Researcher: The target is a cupin domain-containing protein from Desulfocapsaceae, possibly a single domain of it: MDTWTRKSGYDTCLQAASDQLNASGTEVHLIRFRDGKFCHFHKTTTEFFHFTKGIGRVVLNGEEQPLYPGTSLVIKSYDVHTFMNDSDEELLEAVMVKVNTHPQDTFVCDPPNRNLPKDGFFLR

The starting design is an 87-residue minibinder: SQEEEEFEARNAGLPPAERRRRKRFFVAKRYVGFIDKEPAGSEERQRMVNFLIEYFRRHPAILRDGEGQQIYAELQAEAAADAAAQQ

This is the structural model for those sequences.
């Protein structure tokens, strides 16, 4: 049984830990966005996403890009990004690989980021 | 976004089914914008076009408006031209 960790606007499910992969700082997750994920960046972590279901968007360093099944996306350390689910009825789903990751490597954007979608922050 | 906030305000008083239809059309039009930014004939553009065609097929209420019908027809024409160019 997969164990999902509920977060603000999305959930993650660890699929493979660093020790299973024999690769320090490397993890594989499933991720599903209900509303989306607020604007953030990482200082060491790089993330690879492959989207499998749904319809949505990412604002990546101020540029809006579509997310749909078959989309692959690399988000490097210090890339500022915000995820948005464009559906009220289905989840936006992906496989996410993290490399060079460690605990507490998620930093919320300073509010003055002009490219952050104002309605994309979902505290519900 | 301010655009999304304005959309929600304009449509807040509508019946749920009509709000869903209008939201889906709003999303579809944004997606046309993404397609327009991709180089003609690129693999990514072709994938986006095919995805949006299937989106209209899953949400046929969008086609009740003439604008929705026009967008759908243009997507189908582009997909057909892509298929012909690959033969």

Where do they meet?

Modeller: The target offers a largely hydrophobic patch of Ile55, Pro66, Tyr68 and Pro69, bordered by Arg57, Glu64, Gln65 and an acidic loop carrying Asp86, Asp88, Glu89 and Glu90. The binder covers the patch with its second and third helices, while its Arg24, Arg30 and Arg58 form salt bridges to the loop. Every structure and change in binding here is computed, with no measurement to confirm it.

Researcher: The first trial swaps the binder's Phe34. Is p.Phe34Leu beneficial, detrimental or neutral?

Modeller: Strongly detrimental, by prediction. Phe34, on helix 2, lies across the target's Arg57, Glu64, Gln65 and Pro66. With leucine, no reliable complex emerges. The smaller side chain probably cannot cover that strand surface as a flat ring does.

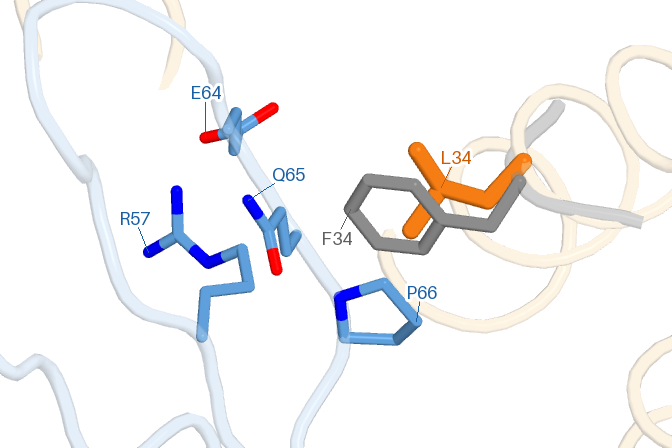
The p.Phe34Leu variant laid onto the earlier pose, with the old side chain gray, the new one orange, and target Arg57, Glu64, Gln65 and Pro66 blue. In every panel, a dashed line is a polar contact in that particular model; the text goes by what most predictions agree on, which may be fewer bonds.

Researcher: Does p.Arg24Gln+p.Phe51Leu enhance binding?

Modeller: No, predicted binding falls sharply. On helix 2, position 24 trades a salt bridge with target Glu89 for a hydrogen bond to Asp88. On helix 3, Phe51 touches target Ile55, Tyr68 and Pro69, whereas leucine reaches only Tyr68. Other contacts shift too: binder Val27 leaves Ile55, and Arg30 gains a bridge to target Glu64. Either swap could be responsible.

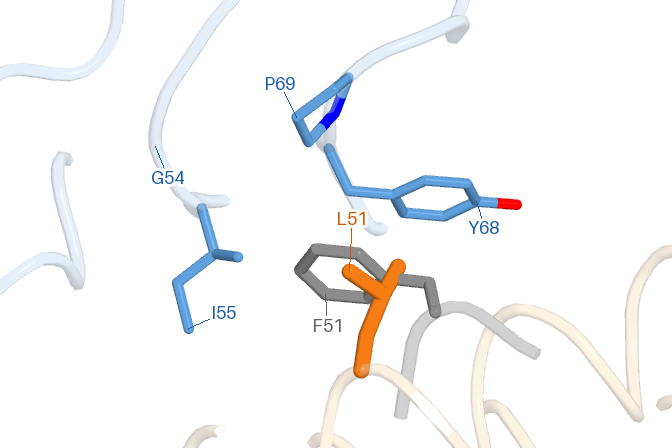
The p.Phe51Leu swap with target Gly54, Ile55, Tyr68 and Pro69.

Researcher: Is p.Phe34Ile worth pursuing?

Modeller: No, it is expected to bind far worse. The ring's contacts along the target's strands go, and the binder finds no dependable placement. Leucine and isoleucine are both hydrophobic, so size or aromatic shape appears to matter here.

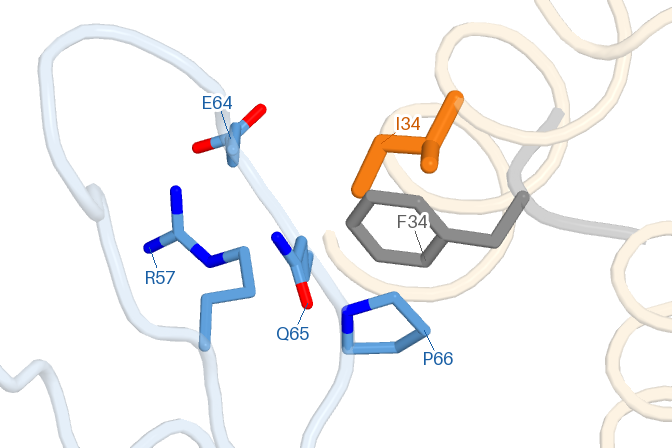
The p.Phe34Ile swap with target Arg57, Glu64, Gln65 and Pro66.

Researcher: How would you label p.Arg47Trp?

Modeller: Detrimental in the prediction, though less severely. Arg47, on helix 3, just grazes target Tyr68, and tryptophan makes no lasting contact. So small a change in contacts does little to explain the drop.

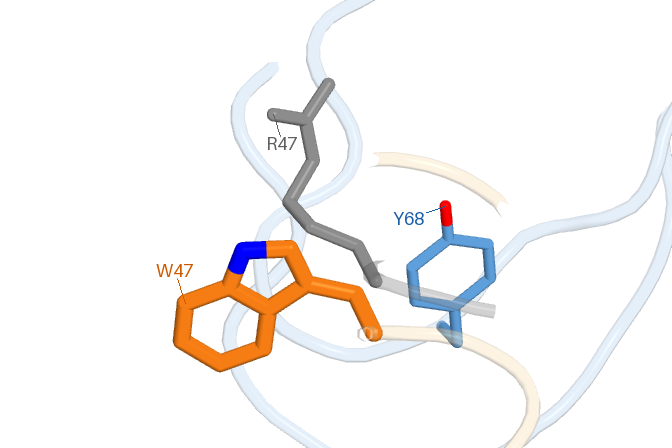
The p.Arg47Trp swap with target Tyr68.

Researcher: Does p.Val32Leu+p.Asp65Ser strengthen binding?

Modeller: No, computed binding is much weaker, with no trustworthy pose. Neither binder Val32, on helix 2, nor Asp65, in a loop, holds onto the target in the incumbent. One or both may support the binder's own fold.

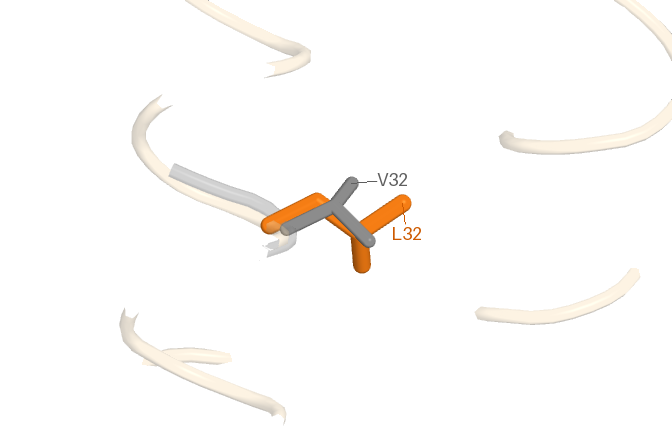
The p.Val32Leu swap, with the variant laid onto the earlier pose and no target residue near enough to draw.

Researcher: Is p.Glu43Pro worth taking further?

Modeller: Yes, it is predicted to bind better and becomes the incumbent. Neither side chain keeps contact with the target, so the interface offers no explanation. Position 43 lies at the start of helix 3, where proline often fits well and may steady the backbone.

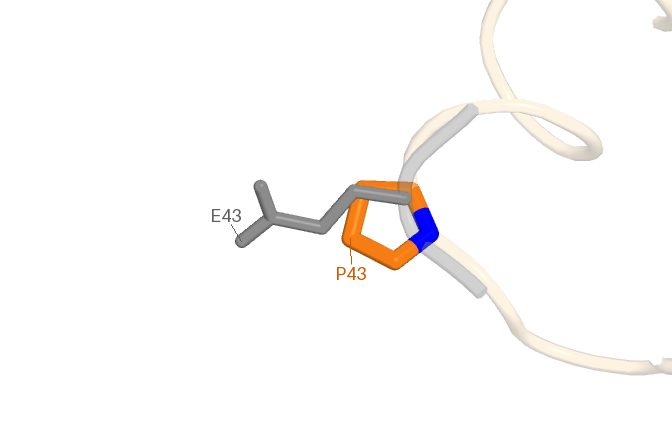
The p.Glu43Pro swap, with no target residue near enough to draw.

Researcher: With Pro43 in place, which label suits p.Phe51Ile?

Modeller: Detrimental, by a wide predicted margin. Isoleucine keeps target Tyr68 and Pro69 but loses Ile55. Binder Glu44 also loses its hydrogen bond to Tyr68, and Arg20 its contact with target Asp88. Leucine misses Ile55 as well, suggesting that the ring is needed to span the patch.

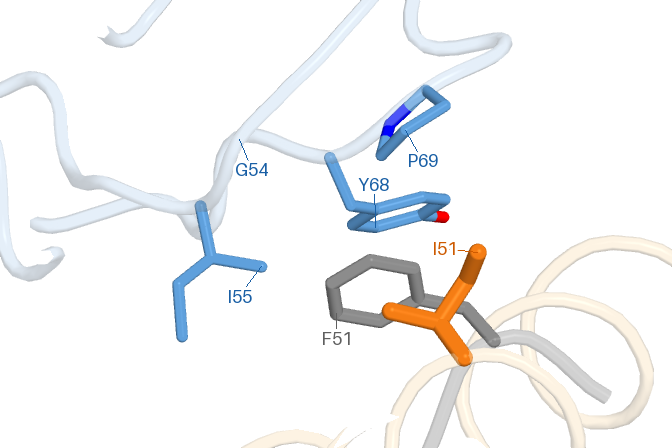
The p.Phe51Ile swap with target Gly54, Ile55, Tyr68 and Pro69.

Researcher: Does p.Arg30Ser+p.Phe51Asp improve binding?

Modeller: No, modelled binding drops steeply, and no convincing complex forms. Arg30, on helix 2, bridges to target Asp86 and rests against Arg57 despite their like charges. Serine cannot form that bridge, and aspartate puts a charge where Phe51 meets the hydrophobic patch. Both are plausible causes.

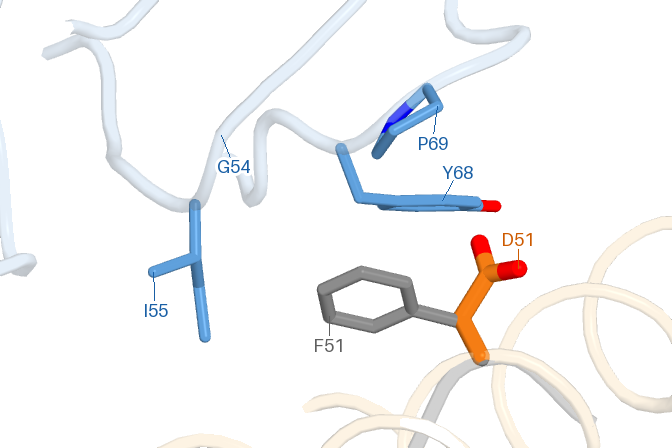
The p.Phe51Asp swap, with the variant laid onto the earlier pose beside target Gly54, Ile55, Tyr68 and Pro69.

Researcher: Is p.Tyr31Phe+p.Arg47Ala worth pursuing?

Modeller: Yes, it is expected to bind better, and both swaps join Pro43 in the incumbent. Tyr31, on helix 2, sits against target Ile55 and Pro66 and hydrogen-bonds to the backbone of Gly56 and Leu67. Phenylalanine gives up those bonds, keeps the packing and also touches Tyr68. Ala47, like arginine, only brushes Tyr68. A wholly nonpolar ring may suit the patch, but the gain could come from either swap.

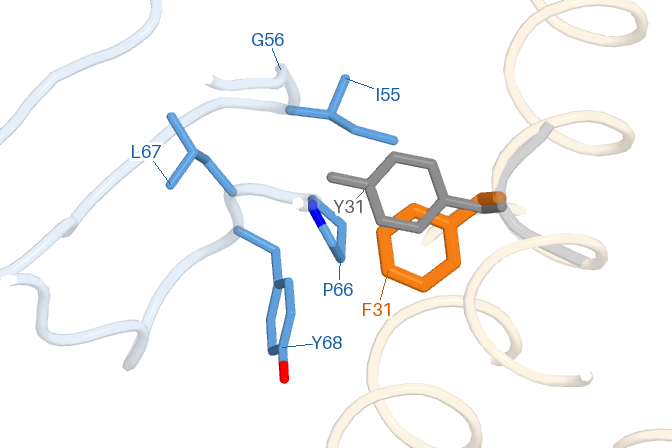
The p.Tyr31Phe swap with target Ile55, Gly56, Pro66, Leu67 and Tyr68.

Researcher: Is p.Phe7His+p.Arg58Lys beneficial, detrimental or neutral?

Modeller: Neutral, as predicted, so the incumbent stays. Position 7, on helix 1, has no stable target contact either way. On helix 3, Lys58 preserves arginine's salt bridge to target Glu90.

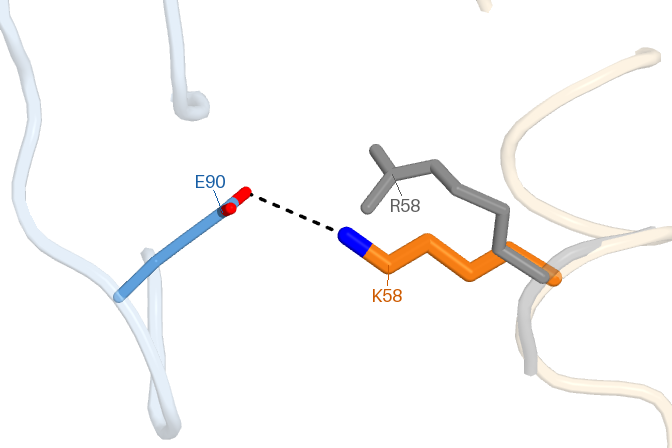
The p.Arg58Lys swap with target Glu90.

Researcher: Does p.Phe31Met+p.Glu44Asp enhance binding?

Modeller: No, it greatly reduces predicted binding. Methionine retains target Ile55 and Pro66 but loses Tyr68, which position 44 on helix 3 only skims before and after. Binder Tyr55 leaves target Ile55, and Lys23 replaces Arg24 in bridging to target Asp88. A flexible chain may fill the patch less well than a ring, though Asp44 could contribute.

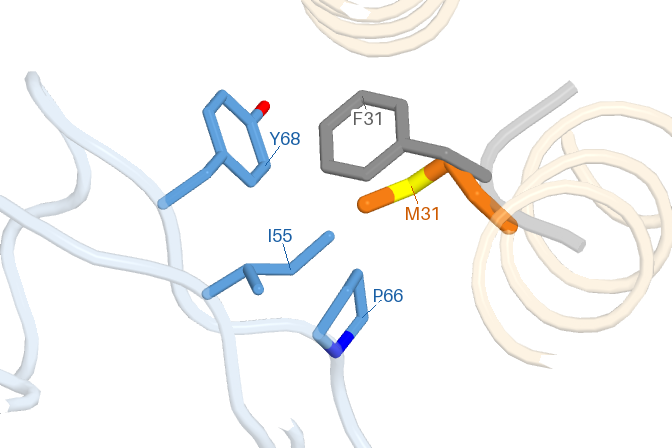
The p.Phe31Met swap with target Ile55, Pro66 and Tyr68.

Researcher: Does p.Phe31Met+p.Tyr55Leu merit pursuing?

Modeller: No, it is computed to bind far worse, without a credible pose. It removes two rings that touch target Ile55: Phe31 and, on helix 3, Tyr55. Both Met31 variants fare badly, which casts suspicion on methionine, but neither isolates it.

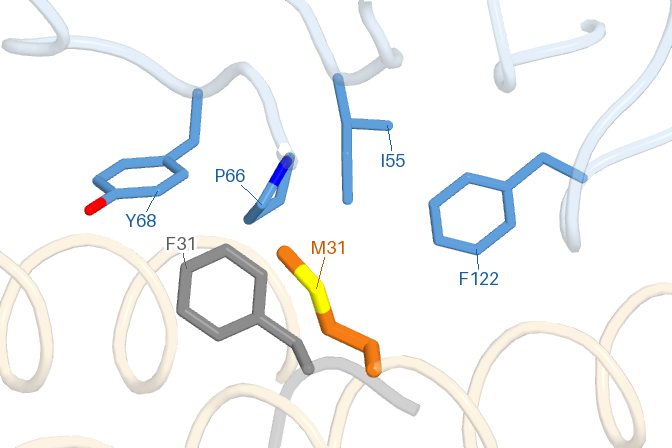
The p.Phe31Met swap with target Ile55, Pro66, Tyr68 and Phe122.

Researcher: What label does p.Arg58Lys get alone?

Modeller: Neutral again in the prediction, and it is not kept. The bridge to target Glu90 persists, so either positive side chain seems to serve.

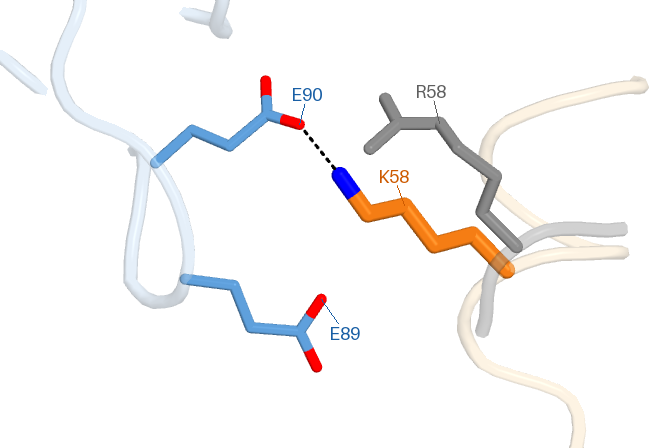
The p.Arg58Lys swap with target Glu89 and Glu90.

Researcher: Does p.Arg20Tyr+p.Val27Phe strengthen binding?

Modeller: No, expected binding is far weaker, and the binder's placement becomes uncertain. In the incumbent's helix 2, Arg20 leans on target Asp88, and Val27 nestles against Ile55 and Asp86. Phenylalanine may crowd that spot, while tyrosine removes a positive charge beside the acidic loop. Their effects cannot be separated.

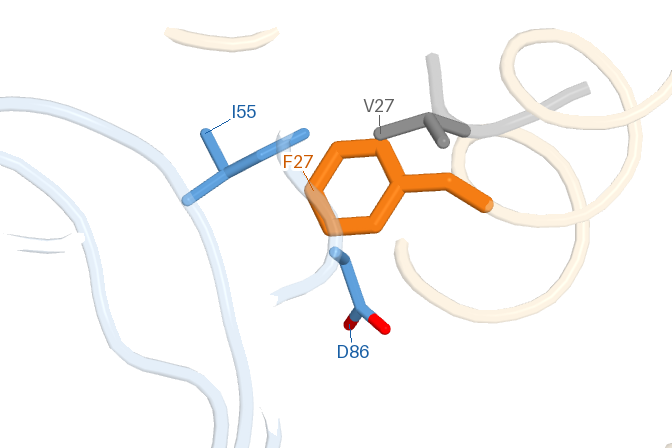
The p.Val27Phe swap with target Ile55 and Asp86.

Researcher: Is p.Val27Ile worth pursuing?

Modeller: Not for binding, which is predicted to stay about the same. Isoleucine keeps valine's contacts with target Ile55 and Asp86, although binder Arg24 loses its bridge to Asp88. There seems to be room for an extra carbon, but no reward, and Val27 stays.

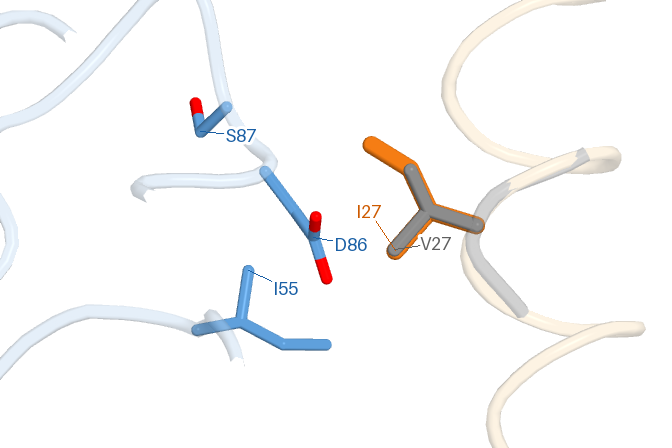
The p.Val27Ile swap with target Ile55, Asp86 and Ser87.

Researcher: Which label fits p.Gln46Arg?

Modeller: Neutral, by prediction. Neither side chain at this helix 3 position engages the target steadily, so the added charge apparently finds no partner there. The incumbent stands.

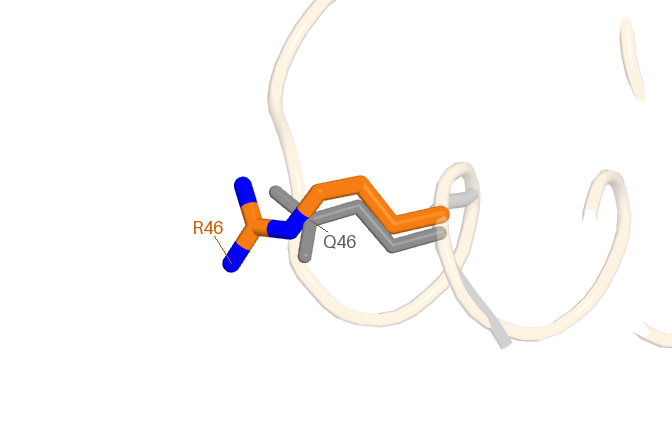
The p.Gln46Arg swap, with no target residue near enough to draw.

Researcher: Which design is best overall?

Modeller: The one carrying p.Tyr31Phe+p.Glu43Pro+p.Arg47Ala. It has a confidently modelled interface and is predicted to bind far better than the start: SQEEEEFEARNAGLPPAERRRRKRFFVAKRFVGFIDKEPAGSPERQAMVNFLIEYFRRHPAILRDGEGQQIYAELQAEAAADAAAQQ

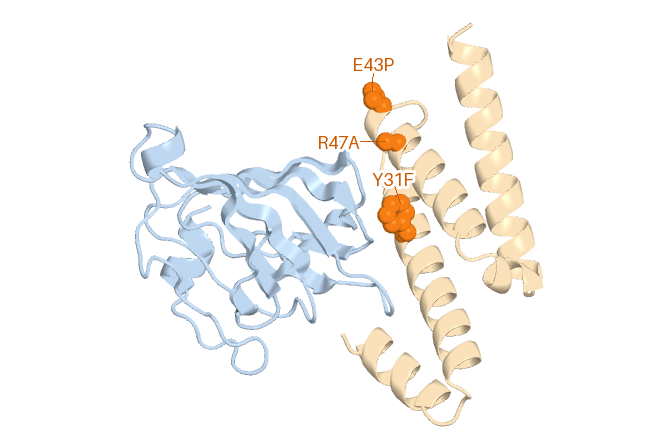
The final complex, with the target pale blue, the binder pale orange and the side chains that differ from the start as orange spheres.

Researcher: What does this target want from a binder?

Modeller: The predictions favor aromatic rings over its hydrophobic patch and neighboring strands. The evidence is clearest for binder Phe34, on target Arg57 and Glu64 to Pro66, and Phe51, on Ile55, Tyr68 and Pro69. Binder Phe31, Met48 and Tyr55 complete the cover, with valine or isoleucine at 27.

Around that core, the favored design sets Arg20, Arg24, Arg30 and Arg58 against the target's acidic loop, with lysine equally acceptable at 58, and pairs Glu4 with target Arg57. The predictions also favor proline at binder position 43, and alanine at 47 together with Phe31. They argue against aliphatic replacements at 34 and 51 and tryptophan at 47. Less certainly, since these swaps come only in pairs, they discourage methionine at 31, a ring at 27 and removing positive charges that face the loop.